How can a small helical protein hold on to a surface where charged side chains lie among prolines and leucines? Burying a nonpolar group is generally favorable, but taking a charge out of water is costly unless it finds a partner. A site on bacterial D,D-heptose 1,7-bisphosphate phosphatase, the target here, poses this problem for a 63-residue minibinder. All structures and effects on binding described here are computed predictions, not laboratory measurements.

Target sequence: MVLGDGVGRRAVFVDRDGTINVEKDYLYRIEDFEFIPGAPEAIRLLNEAGFLVVVVTNQSGVARGYYTEEDVESLHRHIDAELAKTGARVDAWRYCPHHPAGRGSYSLPCRCRKPLPGMLLDAARRHTIDLAASVMIGDKLADVEAGIAAGCRTILVRSGYGAAEEARVSPGTTVCDDLLAAVLSLVGQRDEV

Starting binder: MDEFKKAMISLYHAMEKNGLDELMFKLQFLLYRAFDEDYSEEELEIIKRKVKELKEAFEKAKQ

Predicted complex (target, then binder):
């Protein structure tokens, strides 16, 4: 059952590549990882404001055989360690390893690959998230559409692919320059009264 | 093109709501290809044609 009754927790769902880290096309190596400026601070501010921070990322490189699920998970543990140095944390990591052009079982149908909302809906069930009070932030149309399908508010960031996507997103989607700008708008406006 | 992508998402959820899993999964394959945007113009026209066929099959199956 998808929550929408105002009892659940608020979350911010965040894309990884092009939103938290610089887009590197099939990034899996720790030495290639680079935060977009302000991303750790943005995550810390969400933590301090009481949002669950849930990363939701399409990782079709697994399906394509470029890297493994263990590589994805190892990178996420590295990101957790780097964030902890600044007092920030990700509360849950979700990734979709599937793609129709993938190998073996990774080519089977799934509901998790954005723009479908499966990763957001699964996180909401597992963490008792109120999706209507939650936000999806990403740099691609697929991120925005996943958020809409899940019943979240949506923010497009111009980092990564987002500047090229800006004209493509629905009028109900807010556009910000990067994750920090998006988060400042969420936390700054909520508490001003 | 963005309207086409949004139409595919709407159709997918309509198929899901109506329990038409076989059509839904066929559409899912095309939907992911369209959102990847890694295709030639010829491939895009093939995707559009197949989506139209799936929409027609969906409408018949609903009746």
């Amino acid at each position: 059952m998808v929550l929408g009754d105002g009892v659940g927790r608020r979350a911010v769902f965040v894309d990884r590549d092009g939103t938290i880290n610089v887009e590197k096309d099939y990034l899996y190596r720790i030495e290639d990882f680079e935060f977009i400026p302000g991303a750790p601070e943005a995550i810390r501010l969400l933590n301090e404001a009481g949002f669950l921070v849930v990363v939701v990322t399409n990782q079709s490189g697994v399906a394509r055989g470029y890297y493994t699920e263990e590589d994805v998970e190892s990178l996420h543990r590295h990101i957790d360690a780097e964030l902890a140095k600044t007092g920030a944390r990700v509360d849950a990591w979700r990734y979709c390893p599937h793609h129709p052009a993938g190998r073996g079982s990774y080519s089977l149908p799934c509901r998790c690959r954005k723009p479908l909302p499966g990763m957001l809906l699964d996180a909401a069930r597992r963490h008792t998230i109120d999706l209507a009070a939650s936000v999806m932030i990403g740099d691609k149309l697929a991120d925005v559409e996943a958020g809409i399908a899940a019943g979240c508010r949506t923010i497009l960031v111009r980092s990564g692919y987002g500047a090229a996507e800006e004209a493509r997103v629905s009028p109900g989607t807010t556009v910000c320059d990067d994750l920090l700008a998006a988060v400042l708008s969420l936390v700054g406006q909520r508490d001003e009264v | 093109m963005d309207e086409f992508k949004k139409a595919m998402i709407s159709l997918y959820h309509a198929m899901e709501k109506n329990g038409l899993d076989e059509l839904m999964f066929k559409l899912q394959f095309l939907l992911y290809r369209a959102f990847d945007e890694d295709y030639s113009e010829e491939e895009l026209e093939i995707i559009k044609r197949k989506v139209k066929e799936l929409k027609e099959a969906f409408e018949k199956a609903k009746q």

Each step alters the current lead, the best binder so far. Initially this is the starting design, which has no reliably predicted position on the target.

Q: Step 1 changes D to E at position 21 and F to W at position 35, both in the binder's second helix. What happens?

A: The variant is predicted to bind more weakly and is dropped. Neither design can be placed reliably on the target, so contacts offer no explanation.

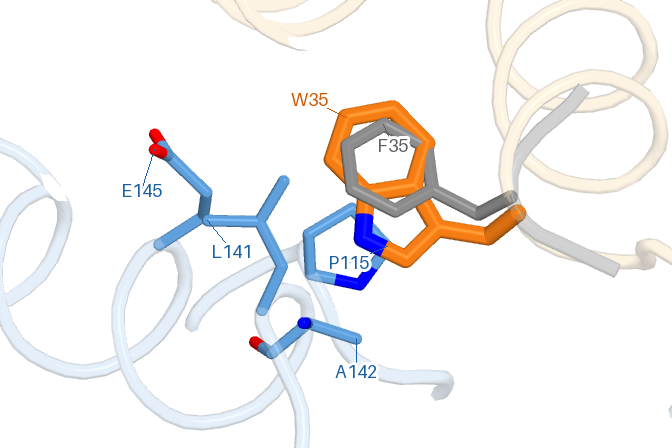
F to W at position 35, with the old side chain gray, the new one orange, and target residues P115, L141, A142 and E145 blue. Dashes in these pictures mark polar contacts in a single prediction; the text counts only contacts that most of the models share.

Q: What follows in step 2 from D to E at position 21, F to D at position 25 and Q to A at position 28?

A: Predicted affinity increases, making this the current lead. The second helix now has a defined placement: E21 forms a backbone hydrogen bond with target R111, D25 forms a salt bridge with that arginine and rests against target P109, and A28 grazes target C110 and L116. Pairing an acid with the arginine plausibly helps, though no substitution is tested alone.

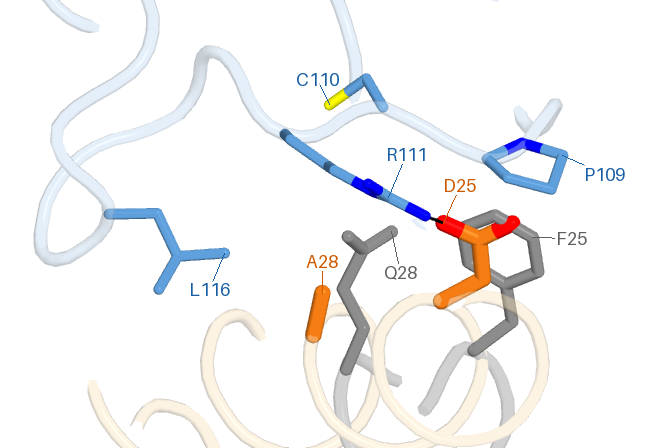
Q to A at position 28 and F to D at position 25, with target P109, C110, R111 and L116.

Q: How does F to W at position 35 fare alone in step 3?

A: It comes out ahead in the prediction and is kept. Both rings lie against target P115, L141, A142 and E145, and the larger indole may cover this mostly nonpolar patch more fully. Binder E21 also settles against target R111, while binder F29 leaves target L108 and P109. A substitution from a losing pair can thus help in another setting.

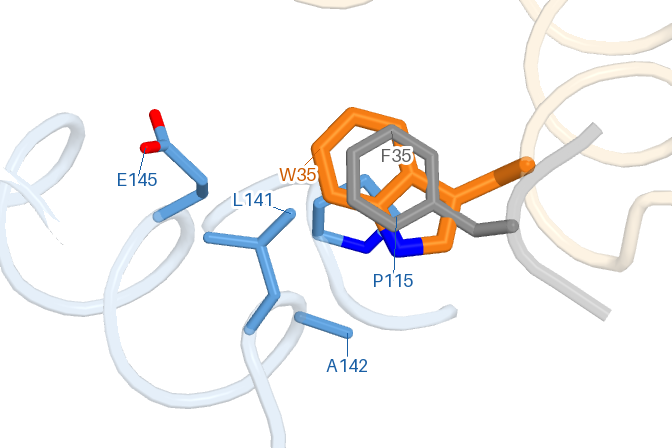
F to W at position 35, beside target P115, L141, A142 and E145.

Q: Step 4 changes Y to V at position 12, in the first helix, and W to V at position 35. What is the effect?

A: This is a far poorer predicted binder, with no dependable placement, and it is discarded. In the current lead, Y12 touches target R111 and L116, and W35 covers the patch around target P115. Valine probably lacks their reach and is less suited to helices, but either substitution could be responsible.

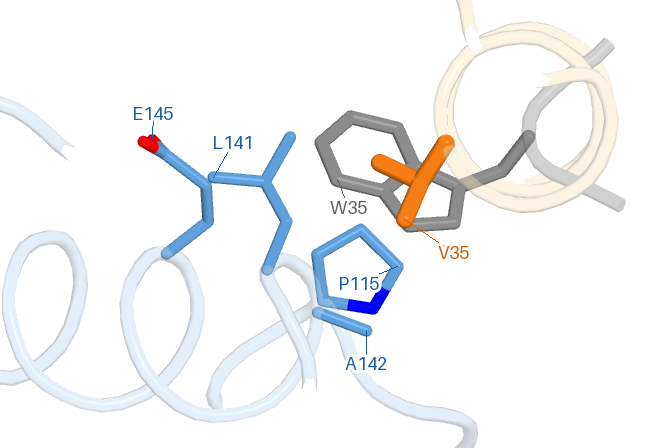
W to V at position 35, with target P115, L141, A142 and E145.

Q: What about step 5, with M to A at position 8, S to R at position 10 and D to Y at position 36?

A: Predicted affinity decreases sharply, so the current lead stays. Its D36, on the second helix, hydrogen-bonds to target H99 and pairs with target R113, whereas M8 and S10, on the first, make no lasting target contact. The variant's placement is uncertain, leaving the cause open.

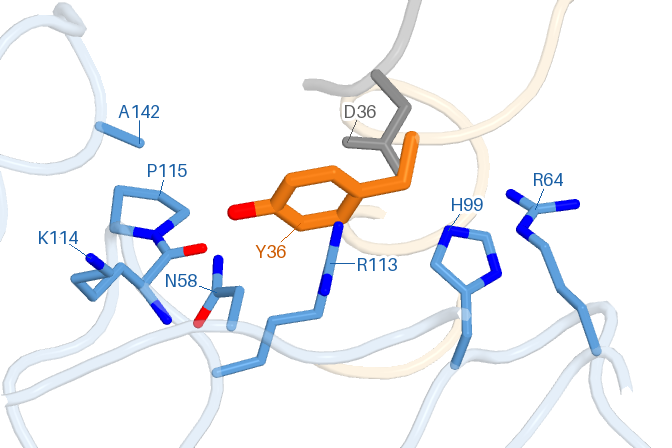
D to Y at position 36, overlaid on the earlier design's pose, with target H99, R113, K114 and P115.

Q: Does A to V at position 34, in the second helix, matter in step 6?

A: The variant is predicted to bind more tightly and becomes the current lead. Neither residue consistently touches the target. Binder H13, L31 and E37 lose contact with target P117, P115 and R168 respectively, so the contacts do not explain the gain.

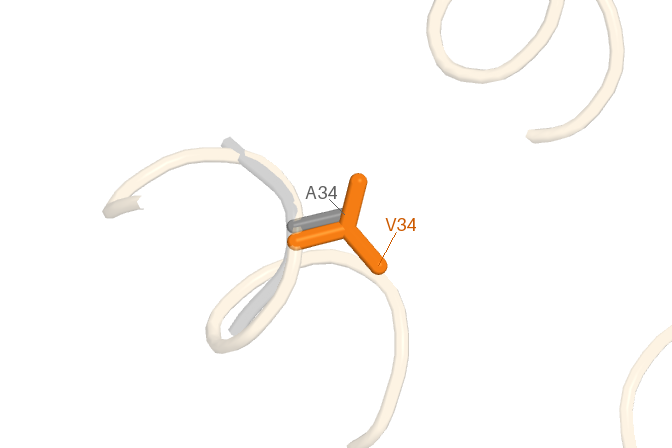
A to V at position 34, with no target residue near enough to draw.

Q: Step 7 combines I to V at position 9, H to G at position 13 and D to Y at position 36. How does it compare?

A: It is a better predicted binder, and all three substitutions carry forward. V9 keeps isoleucine's contacts with target P115 and E145, and position 13 still has no steady partner. Y36 trades aspartate's polar links for packing against target R113 and P115 and a hydrogen bond to the backbone of target K114, a dual role suited to a ring bearing a hydroxyl. Binder K6 also gains contact with target L141, E145 and R168, while some contacts along the second helix lapse, so the credit cannot be assigned.

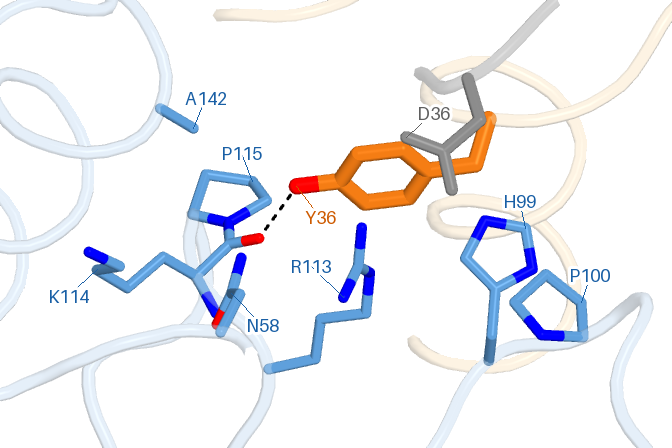
D to Y at position 36, among target residues including H99, R113, K114 and P115.

Q: What do S to R at position 10 and L to I at position 31 do in step 8?

A: Predicted affinity increases, and both are retained. Unlike serine, R10 reaches the target, forming a salt bridge with E145, lying against I148 and hydrogen-bonding to S170. On the second helix, I31 keeps target L116 but here loses P115. Arginine's new contacts seem the likelier cause. Since R10 and Y36 both appear in improved designs, suspicion for step 5 falls on losing binder M8, although the surrounding sequence differs.

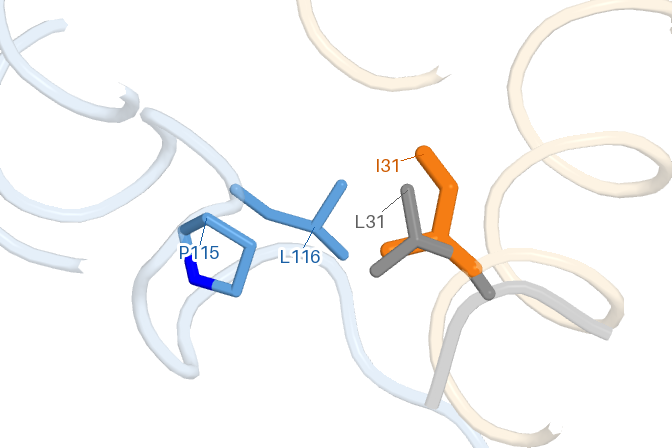
L to I at position 31, next to target P115 and L116.

Q: In step 9, what comes of Y to L at position 32 and Y to L at position 39?

A: The pair comes out ahead in the prediction and joins the current lead. Y32 leans on target P100, P109 and R113, whereas L32 meets R113 and L116, perhaps giving a snugger nonpolar fit. Position 39, in a loop, has no regular target contact either way. Binder Y36 also gains a hydrogen bond to target N58.

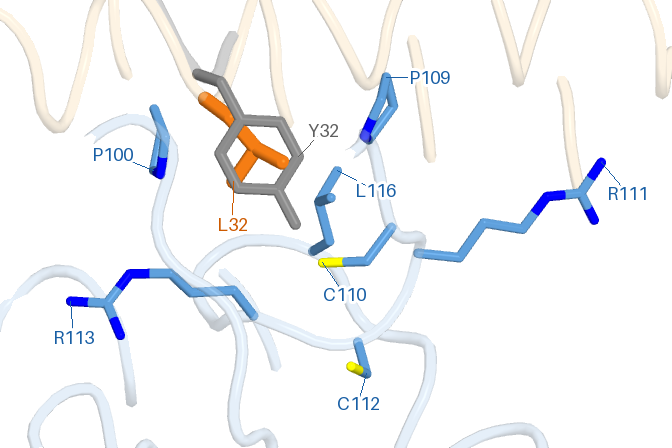
Y to L at position 32, with target residues including P100, P109, R113 and L116.

Q: Step 10 brings G to W at position 13, K to Q at position 17 and Y to N at position 36. What results?

A: The design is predicted to bind more weakly and is set aside. W13 presses on target A149, while Q17 loses lysine's faint contacts nearby. N36 touches target H99, P100 and R113 and hydrogen-bonds to R113, but gives up tyrosine's links to N58, K114 and P115. That loss may outweigh the gains.

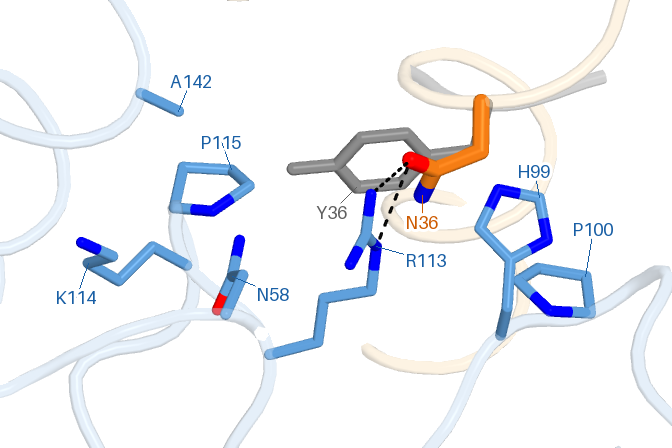
Y to N at position 36, with target N58, H99, P100, R113, K114 and P115.

Q: How does D to Y at position 25 play out in step 11?

A: It falls far behind in the prediction, so D25 stays. The salt bridge to target R111 gives way to a glancing touch, and binder R10 loses its hydrogen bond to target S170. This lone substitution suggests that negative charge serves better here than aromatic bulk, consistent with step 2.

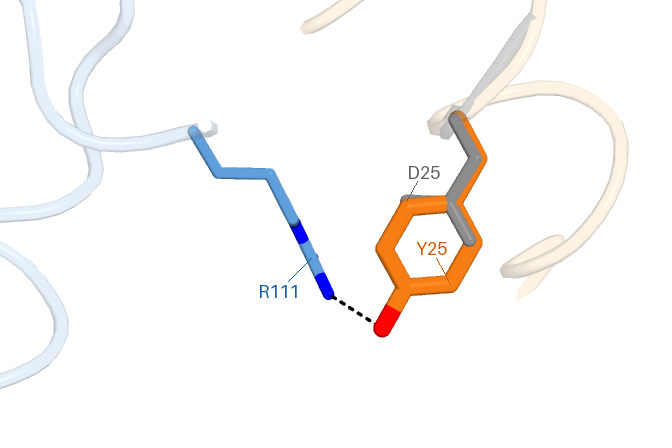
D to Y at position 25, beside target R111.

Q: What changes in step 12 with G to A at position 13 and M to A at position 24?

A: Predicted affinity is about the same, and neither is adopted. A13 sits more firmly on target A149, while A24 loses methionine's marginal contact with target R111. Binder E16 swaps target L121 for a salt bridge with R111. These shifts may be minor or may cancel.

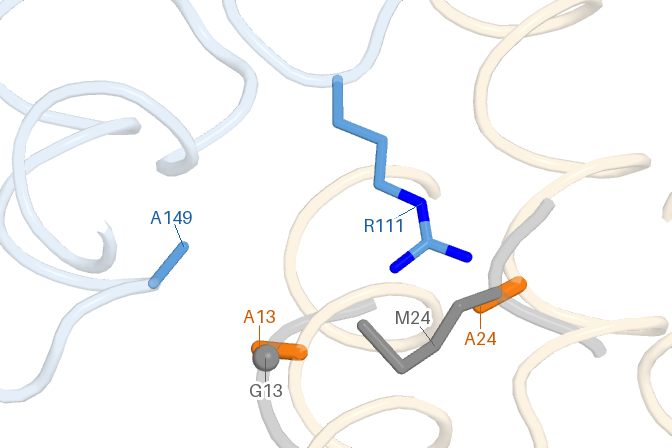
G to A at position 13 and M to A at position 24, with target R111 and A149.

Q: Step 13 changes E to I at position 37, in a binder loop. What does that do?

A: The prediction is roughly level, and E37 remains. Both side chains meet target P100, and isoleucine adds A101 without evident benefit.

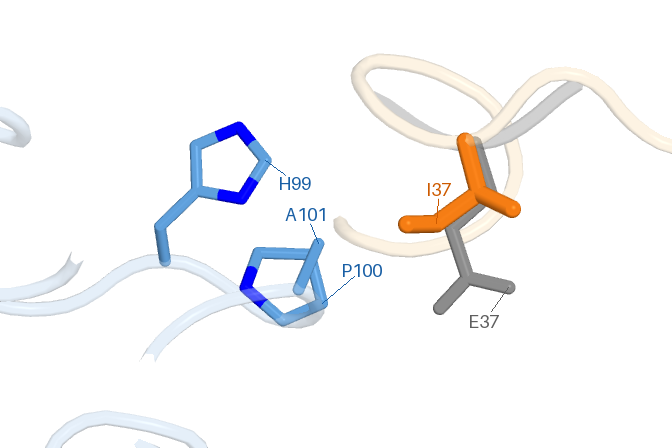
E to I at position 37, near target H99, P100 and A101.

Q: And D to L at position 2, early in the first helix, in step 14?

A: Predicted binding hardly changes, so the current lead stands. Leucine still lies against target R168 but cannot form aspartate's salt bridge with it. That charge pair appears dispensable.

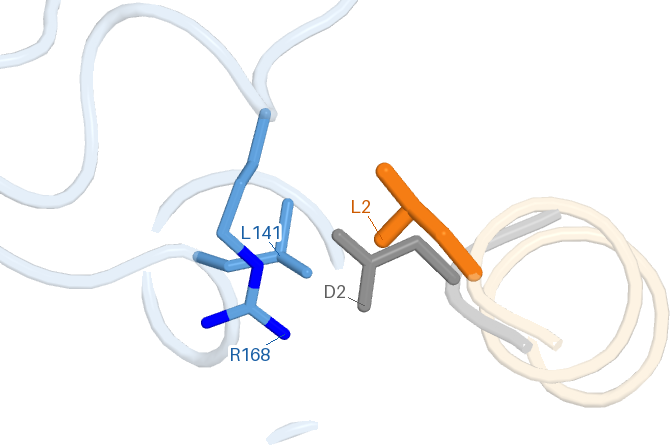
D to L at position 2, with target L141 and R168.

Q: How does step 15 fare, with K to Y at position 6, E to M at position 16 and W to R at position 35?

A: It is predicted to bind far more weakly and is rejected. Y6 leaves target L141 but adds I148, V169 and S170, and M16 adds target A150. R35 loses target L141 and forms a salt bridge with E145, while binder R10 loses its own bridge to that glutamate. Putting charge on a largely nonpolar patch, in competition with R10, is a plausible but unisolated cause.

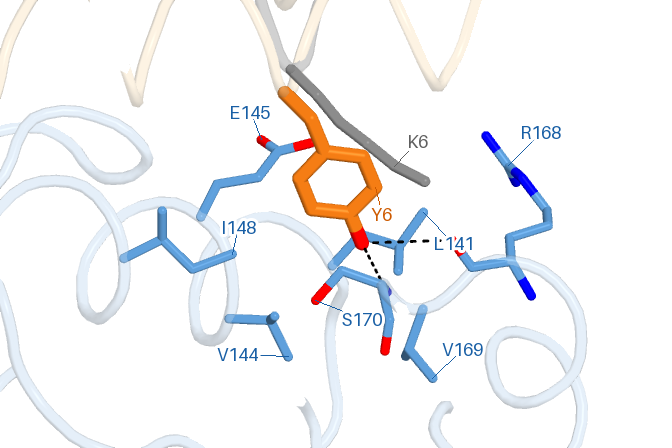
K to Y at position 6, with target residues including L141, E145, I148, R168 and S170.

Q: What is the effect in step 16 of V to A at position 9 and E to V at position 16?

A: The variant is a comparable predicted binder and is not kept. A9 only brushes target P115, E145 and A149, V16 preserves contact with target L121, and binder Y36 loses its hydrogen bond to target N58. Both substituted positions seem tolerant.

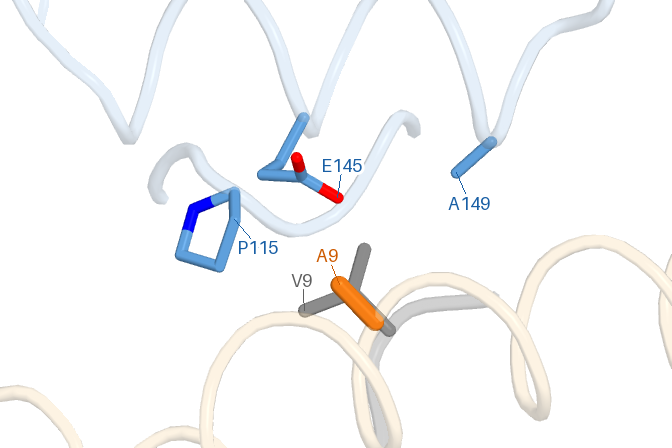
V to A at position 9, with target P115, E145 and A149.

Q: Step 17 changes K to H at position 5, in the first helix. How does the prediction respond?

A: Predicted affinity decreases, and K5 stays. Lysine sits near the similarly charged target R168, whereas histidine has no lasting target contact. Relieving repulsion would be expected to help, so the contacts leave this result unexplained.

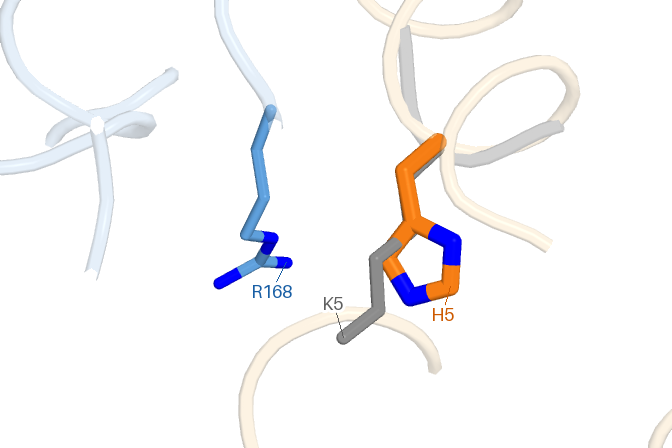
K to H at position 5, with target R168.

The best design overall comes from step 9. It is predicted to bind far more tightly than the start, with a confidently modelled interface.

Final binder: MDEFKKAMVRLYGAMEKNGLEELMDKLAFLILRVWYEDLSEEELEIIKRKVKELKEAFEKAKQ

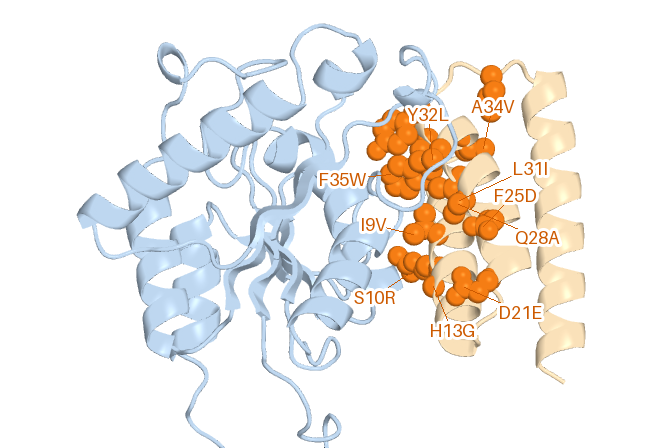
The final complex, with the target pale blue, the binder pale orange and side chains that differ from the start as orange spheres.

The predictions favor a binder with a nonpolar center flanked by matched charges. On the binder's second helix, the clearest preferences are tryptophan at position 35, covering target P115, L141, A142 and E145, and aspartate at position 25, which joins binder E21 in pairing with target R111. Combined substitutions also support tyrosine at position 36 for packing and hydrogen bonding, aliphatic residues at positions 28, 31 and 32 around target L116, and, on the first helix, arginine at position 10 facing target E145 and tyrosine at position 12 beside target L116.

Valine at position 34 and lysine at position 5 are favored for unclear reasons, while positions 2, 9, 16, 24 and 37 appear more forgiving. The predictions argue against an aromatic ring at position 25 and, less directly, against a small or charged residue at position 35 or shorter side chains at positions 8, 12 and 36.